The target was an anti-sigma factor antagonist from Eubacteriales.

Target sequence: MECEYQIKGTTLRIFLPQELDHHVSARLREEADLMVETHFIRTIIFDFSGTDWMDSSGIGVILGRYKNMKLSGGHVYAVHLNERMKKIFAMSGMEHLMEEE

Starting binder sequence: MEEEEIDEELEEILEELDYFFPFLIELYEKYEEEGDDGKIEVLKPLFRILIALHDIVQDILAARRARRRRQ

Predicted complex (target, then binder):
């Protein structure tokens, strides 16, 4: 339904909902940016363990956060992707963000 | 009045882009099943352009809403 956020040290972990659609993505964009602005975040981890689908807005939010973090010397990772999410990442050119935990 | 109508039209554009996305995914899955790497490589830049366009429209909306909050 909605994203869940955890901050541990300089890492922001974001638990994504079942579907990452344009409404969720709009909120995620605002909330993630606020957390990065108000905390010293060097790493964002997008956790897909509960996620079965995302559209172009979801991809855009992830890519946008990747670009912003990269400019400041930070990192973005995506973890716990199912096979469908891995395909979407490959099509989007985001395969280098995928990590195993 | 007119400003709000423009925002609604931009949101409609976002929705149309979101409806197009599943079509490209279906094509990707079809070509992958067929093992047609050549067609897959053609789809990737189209997919990335769709994402970039969606992101640009989102940025325009965000900027417009931020300006109204300052007024």
């Amino acid at each position: 339904m909605e994203c869940e956020y955890q901050i541990k040290g300089t890492t922001l972990r974001i638990f994504l909902p079942q579907e990452l659609d344009h409404h969720v993505s709009a909120r995620l964009r605002e909330e993630a940016d606020l957390m990065v602005e108000t905390h010293f975040i060097r790493t964002i981890i997008f956790d897909f363990s509960g996620t079965d689908w995302m559209d172009s807005s979801g991809i855009g939010v992830i890519l946008g956060r990747y670009k912003n973090m990269k400019l400041s010397g930070g990192h973005v990772y995506a973890v716990h992707l199912n096979e469908r999410m891995k395909k979407i990442f490959a099509m989007s050119g985001m395969e280098h963000l995928m990590e195993e935990e | 009045m007119e400003e709000e109508e423009i925002d609604e039209e931009l949101e409609e554009i976002l929705e149309e882009l979101d409806y197009f996305f599943p079509f490209l995914i279906e094509l990707y899955e079809k070509y992958e099943e067929e093992g047609d790497d050549g067609k897959i490589e053609v789809l990737k830049p189209l997919f990335r352009i769709l994402i970039a366009l969606h992101d640009i429209v989102q940025d325009i909306l965000a900027a417009r809403r931020a300006r109204r909050r300052r007024q």

All structures and effects on binding described here were computed predictions, and none was measured.

The first design, K44M+F47N, ranked lower than the starting binder, which served as the baseline. It removed a positive charge and an aromatic ring from the binder's second helix. Neither sequence could be placed on the target with confidence, so no contacts explained the drop.

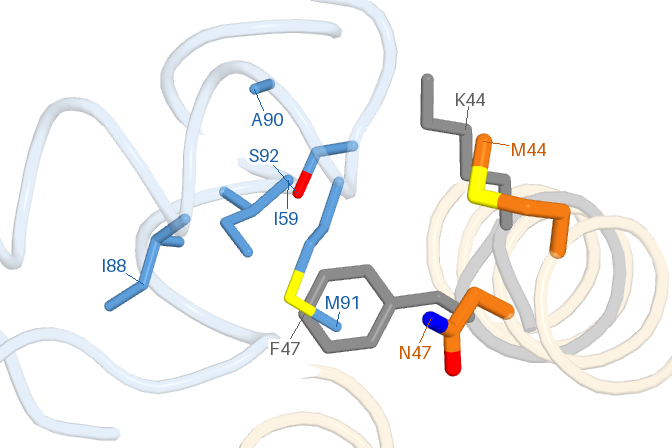
Binder mutations K44M+F47N with the target's Ile59, Ile88, Ala90, Met91 and Ser92, showing old side chains in gray, new ones in orange and target residues in blue. In every panel, a dashed line is a polar contact in that particular model; some don't hold up in repeat predictions, and the text doesn't count them.

E32K, a charge reversal in the binder's first helix, was predicted to be damaging. The binding mode was uncertain both before and after, leaving the cause open.

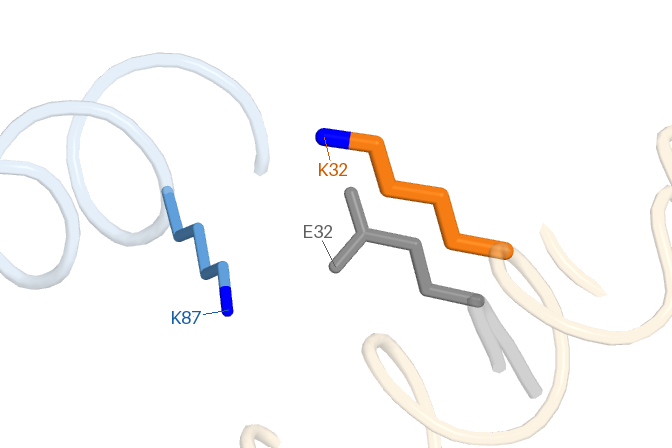
Binder mutation E32K with the target's Lys87.

With A52E, the ranking stayed about level. A carboxylate in place of this small side chain on the second helix still gave no reliable docking arrangement, and the starting sequence remained the baseline.

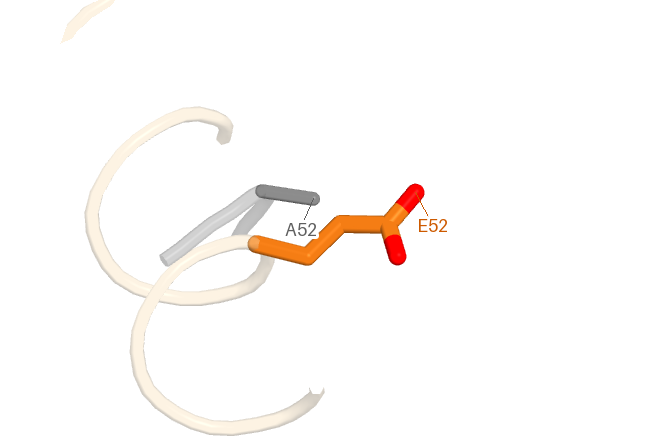
Binder mutation A52E, with no target residue close enough to be drawn.

I51V was predicted to be tolerated. It shortened a branched hydrophobic side chain in the second helix by one carbon, but with both complexes poorly defined, this said little about what the position needed. It was not kept.

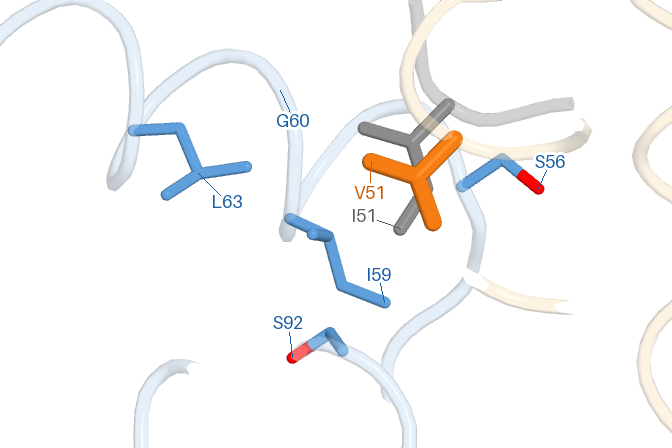
Binder mutation I51V with the target's Ser56, Ile59, Gly60, Leu63 and Ser92.

P22F+A62H ranked higher and became the baseline. The binder now took up a well-defined position, with Phe22 in its first helix lying against the target's Trp53 and Asp55, and His62 in its second helix just grazing the target's Glu30. Proline lacks the backbone NH that helical hydrogen bonding uses, so replacing it may have steadied the helix while supplying an aromatic partner for the tryptophan. Neither mutation was tested alone, however, and the gain belonged to the pair.

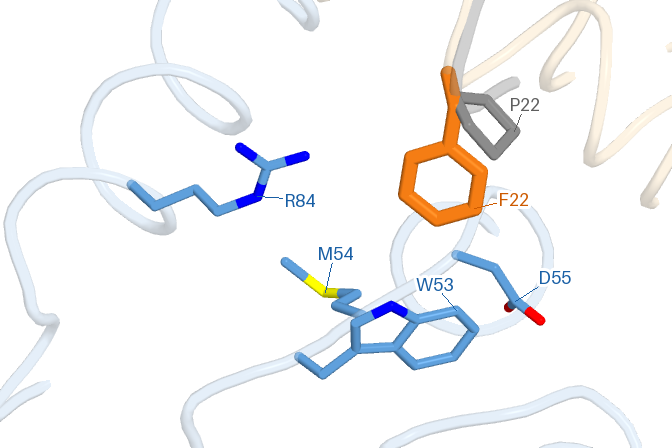
Binder mutation P22F with the target's Trp53, Met54, Asp55 and Arg84.

I25A+R48Q ranked lower than this baseline. The binder's Ile25, in the first helix, had rested on the target's Ile88, and its Arg48, in the second, on the target's Ser92. With both side chains shortened, the complex was no longer predicted with confidence. Lost hydrophobic packing was a plausible cause, though either mutation could have been responsible.

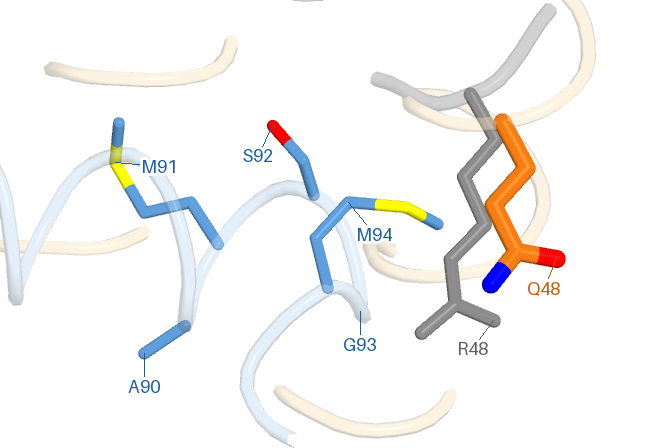
Binder mutation R48Q with the target's Ala90, Met91, Ser92, Gly93 and Met94.

At the same two binder positions, I25M+R48M was predicted to be damaging. The contacts with the target's Ile88 and Ser92 again gave way to an uncertain placement. Methionine is long and nonpolar, so hydrophobicity at both sites was apparently not enough. The shape of isoleucine, the charged tip of arginine or both may have mattered.

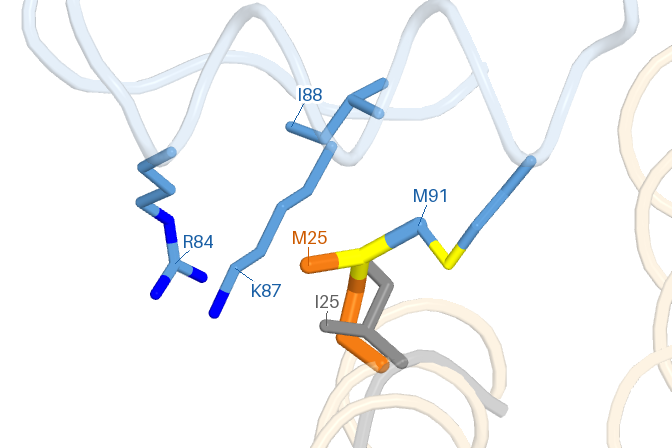
Binder mutation I25M with the target's Arg84, Lys87, Ile88 and Met91.

L43Y left the ranking essentially unchanged and was not carried forward. Leu43, in the binder's second helix, had only brushed the target's Met91, and the tyrosine made no consistent contact at all. The binder's Arg48 gained a hydrogen bond to the backbone of the target's Ser92, without evident benefit. Position 43 appeared to be peripheral.

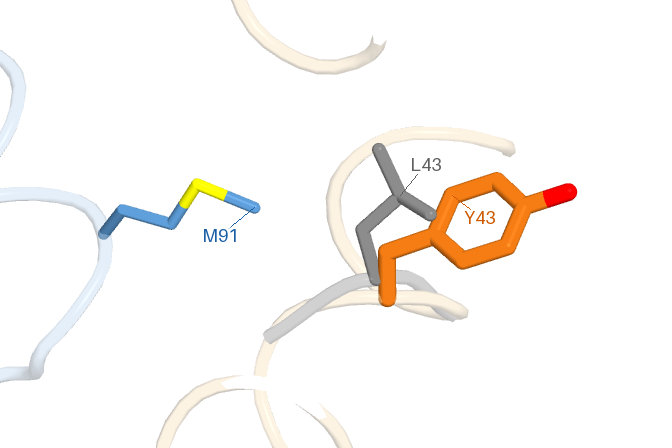
Binder mutation L43Y with the target's Met91.

The design carrying I25T+D59T ranked lower. In the baseline, the binder's Ile25 met the target's Ile88, while Asp59 on the binder's second helix formed a salt bridge with the target's Arg29. The mutant had no dependable binding mode. Threonine is smaller and more polar than isoleucine and lacks aspartate's charge, so it could have undermined either interaction.

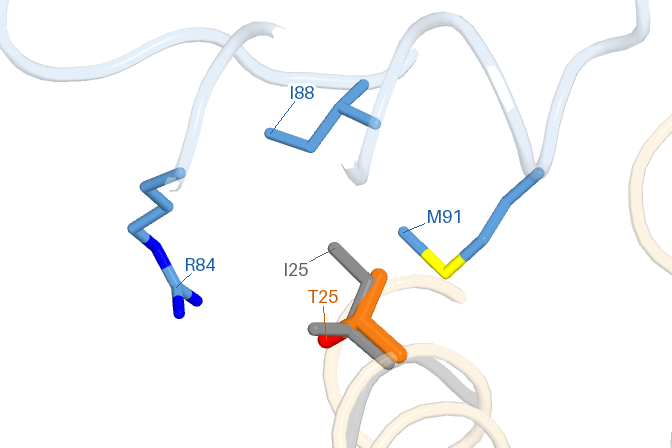
Binder mutation I25T with the target's Arg84, Ile88 and Met91.

K44H+F47A was predicted to be damaging. The binder's Lys44 had made only glancing contact with the target's Ala90 and Met91, whereas its Phe47 had been seated against the target's Ile88, Met91 and Ser92. After the mutations, the binder could not be positioned reliably. Stripping a ring from that largely hydrophobic patch seemed the likelier cause and fitted the earlier result with K44M+F47N, but both designs also changed Lys44.

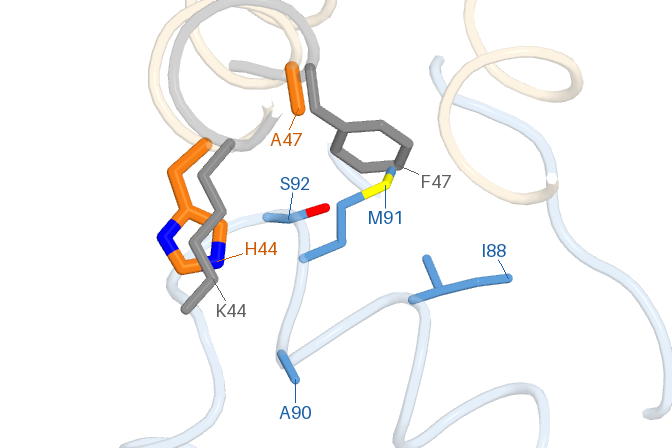
Binder mutations K44H+F47A with the target's Ile88, Ala90, Met91 and Ser92.

H54D ranked far higher and was adopted as the baseline. His54, in the binder's second helix, had lain against the target's Ser56 and Ser57 but hydrogen-bonded only to Ser56. Aspartate kept the packing and bonded to both serines, and the binder's Gln58 also gained a hydrogen bond to Ser57. These serines sit at the start of a target helix, where exposed backbone NH groups and a partial positive charge generally favor a carboxylate. That match probably accounted for the large predicted gain.

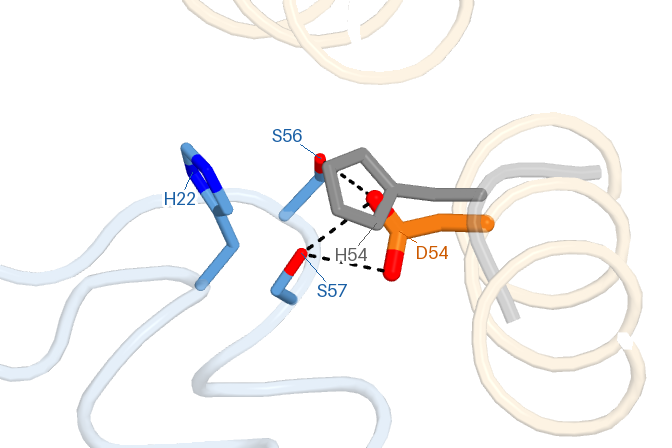
Binder mutation H54D with the target's His22, Ser56 and Ser57.

F21R was predicted to be severely damaging. From the binder's first helix, Phe21 had nestled among the target's Asp55, Ser56, Ile59 and Ile88, and with arginine there the predicted docking lost its definition. The acidic residue nearby evidently did not make this a good home for a positive charge. The isoleucines more likely called for a nonpolar ring.

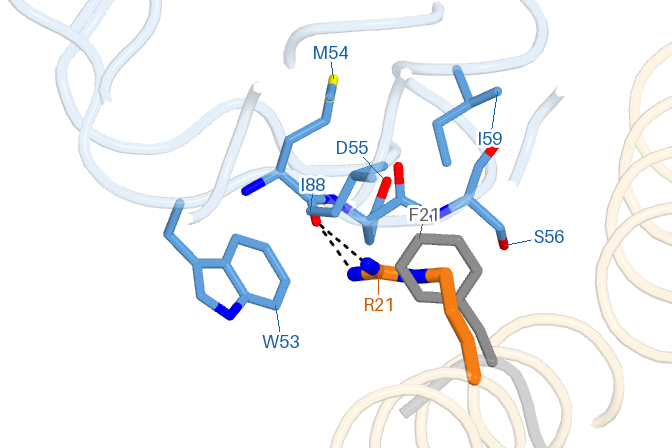
Binder mutation F21R with the target's Trp53, Met54, Asp55, Ser56, Ile59 and Ile88.

D55Q, in the binder's second helix, was predicted to be advantageous and joined the baseline. The binder's Asp55 had formed a salt bridge with the target's Arg29, while the glutamine settled against the target's Gly60. The binder's Asp54 gained a hydrogen bond to the backbone of the target's Ser57, and its Gln58 gained one to the backbone of the target's His22. Hydrogen bonds from the binder's Glu11 to the target's His22 and from the binder's Asp18 to the target's Ser56 were lost.

A longer, neutral side chain may have better covered the surface left open by glycine and let the second helix sit more snugly. The salt bridge proved dispensable, perhaps because the binder's Asp59 could also pair with that arginine.

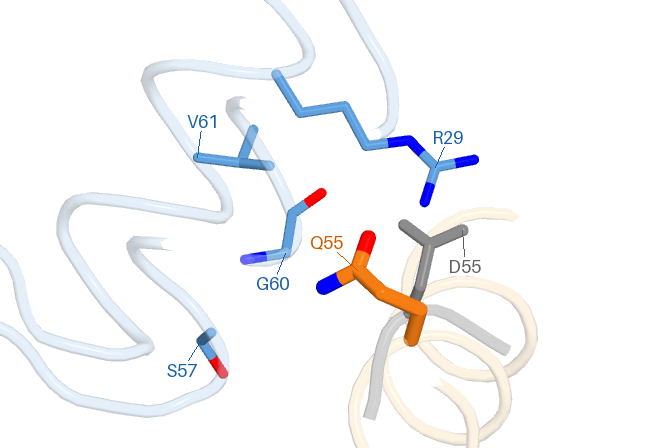
Binder mutation D55Q with the target's Arg29, Ser57, Gly60 and Val61.

D18N+Y28N, both in the binder's first helix, ranked about level with the baseline and was not kept. The binder's Asp18 had sat close to the like charge of the target's Asp55. Asparagine kept that packing, removed the repulsion and hydrogen-bonded to the target's Asp55 and Ser56, including the serine's backbone. Meanwhile the binder's Tyr28 had touched the target's Lys87 and Met91, but Asn28 reached only Met91, and the binder's Gln58 lost its bond to the backbone of the target's His22. The added hydrogen bonds brought no net predicted gain.

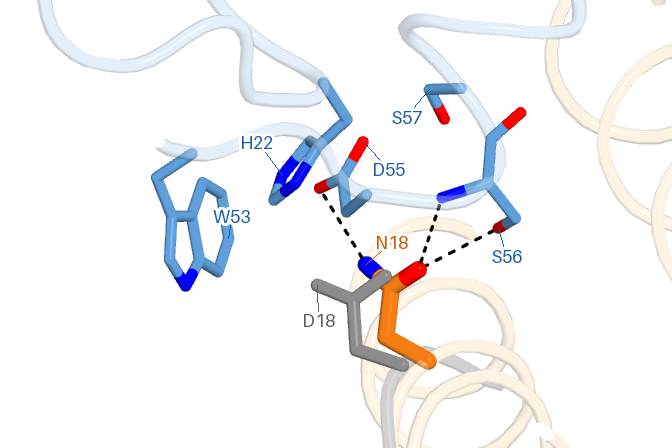
Binder mutation D18N with the target's His22, Trp53, Asp55, Ser56 and Ser57.

On its own, Y28N was predicted to be tolerated, and the baseline stood. The smaller side chain again kept the target's Met91 and gave up Lys87, and the binder's Arg48 came away from the target's Ser92. The tyrosine ring therefore seemed nonessential. Comparison with the double mutant also suggested that D18N had contributed little, since there was no clear penalty from Y28N for it to offset.

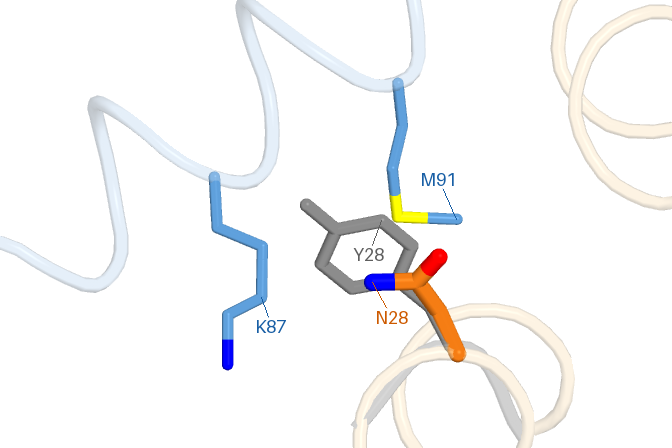
Binder mutation Y28N with the target's Lys87 and Met91.

I25L made no appreciable difference to the ranking and was not adopted. Leucine rested on the target's Ile88 as isoleucine had, although the binder's Phe47 lost touch with the target's Ile88 and Ser92, and the binder's Arg48 with Ser92. A branched aliphatic side chain of the same size appeared to suffice. Alanine, methionine and threonine had each come with a second mutation, so their individual effects remained unknown.

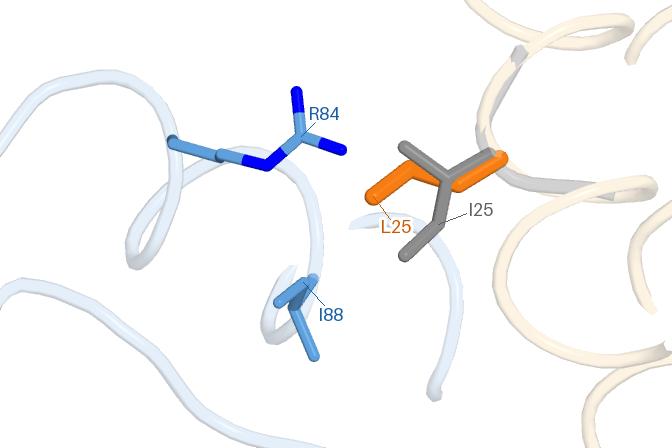
Binder mutation I25L with the target's Arg84 and Ile88.

F21Y ranked far lower. Like the phenylalanine, the tyrosine contacted the target's Asp55, Ser56 and Ile59, but it left Ile88 and instead lay against Met54, hydrogen-bonding to its backbone. Elsewhere, the binder's Ile25 lost the target's Ile88, its Glu29 lost a salt bridge with the target's Lys87, and its Asp54 lost the bond to the backbone of the target's Ser57. Accommodating the hydroxyl seemed to have shifted the binder, at a cost well beyond the value of the new bond. Together with F21R, this pointed to a site ill suited to a longer side chain with a polar tip.

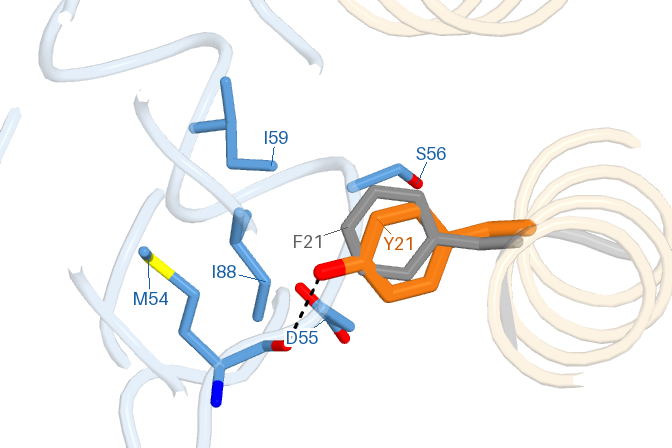
Binder mutation F21Y with the target's Met54, Asp55, Ser56, Ile59 and Ile88.

Q58D was predicted to be damaging. Gln58, in the binder's second helix, had linked the target's Ser57 and the backbone of its His22 through hydrogen bonds, and aspartate retained only the serine. Bonds returned between the binder's Glu11 and the target's His22, and formed between the binder's Asp18 and the side chain and backbone of the target's Ser56, but did not compensate. Aspartate is shorter than glutamine and cannot donate a hydrogen bond when ionized, which may explain the loss. It also put another negative charge one turn from the binder's Asp54.

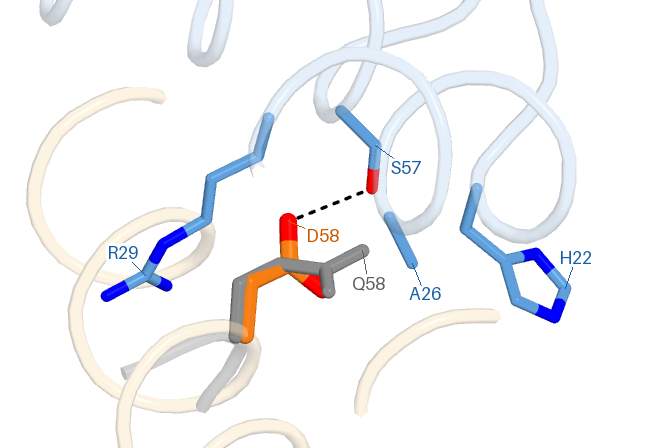
Binder mutation Q58D with the target's His22, Ala26, Arg29 and Ser57.

The best design overall carried P22F+H54D+D55Q+A62H. It ranked far higher than the starting binder and had a confidently predicted interface.

Final binder sequence: MEEEEIDEELEEILEELDYFFFFLIELYEKYEEEGDDGKIEVLKPLFRILIALDQIVQDILHARRARRRRQ

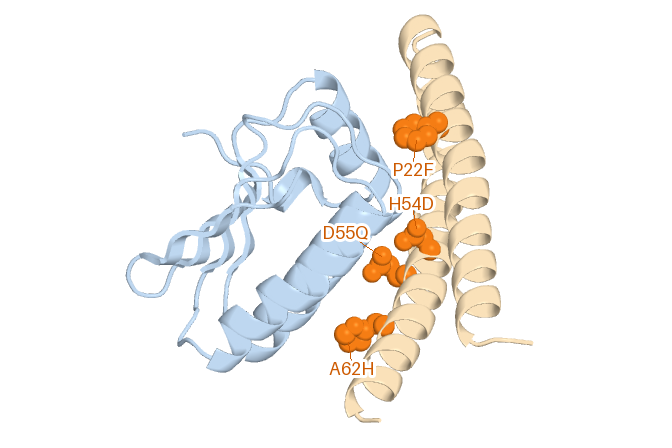
The whole final complex, with the target in pale blue, the binder in pale orange and the side chains that differ from the start as orange spheres.

Taken together, the predictions favored a nonpolar core beside a closely fitted polar patch. The clearest requirements were the binder's Phe21, against the target's Ile59 and Ile88, and its Asp54, at the target's Ser56 and Ser57. Neutral glutamine was preferred to aspartate at binder positions 55 and 58, facing the target's Gly60 and its His22 and Ser57, respectively. Either isoleucine or leucine at binder position 25 suited the target's Ile88. Support for the binder's Phe22 on the target's Trp53, Phe47 on the patch around Met91, Arg48 by Ser92 and His62 by Arg29 and Glu30 came only from paired mutations.

Around this core, the final model showed salt bridges from the binder's Glu29 and Glu32 to the target's Lys87, from its Asp59 to the target's Arg29, and from its Arg69 to the target's Glu30, though their individual worth was not established. Binder positions 28 and 43, and probably 18, looked permissive. The predictions argued against a charge or hydroxyl at binder position 21, against aspartate at 55 or 58 and, more tentatively, against shrinking the hydrophobic side chains at 25 and 47. They gave no reason to add hydrogen bonds at the expense of the core packing.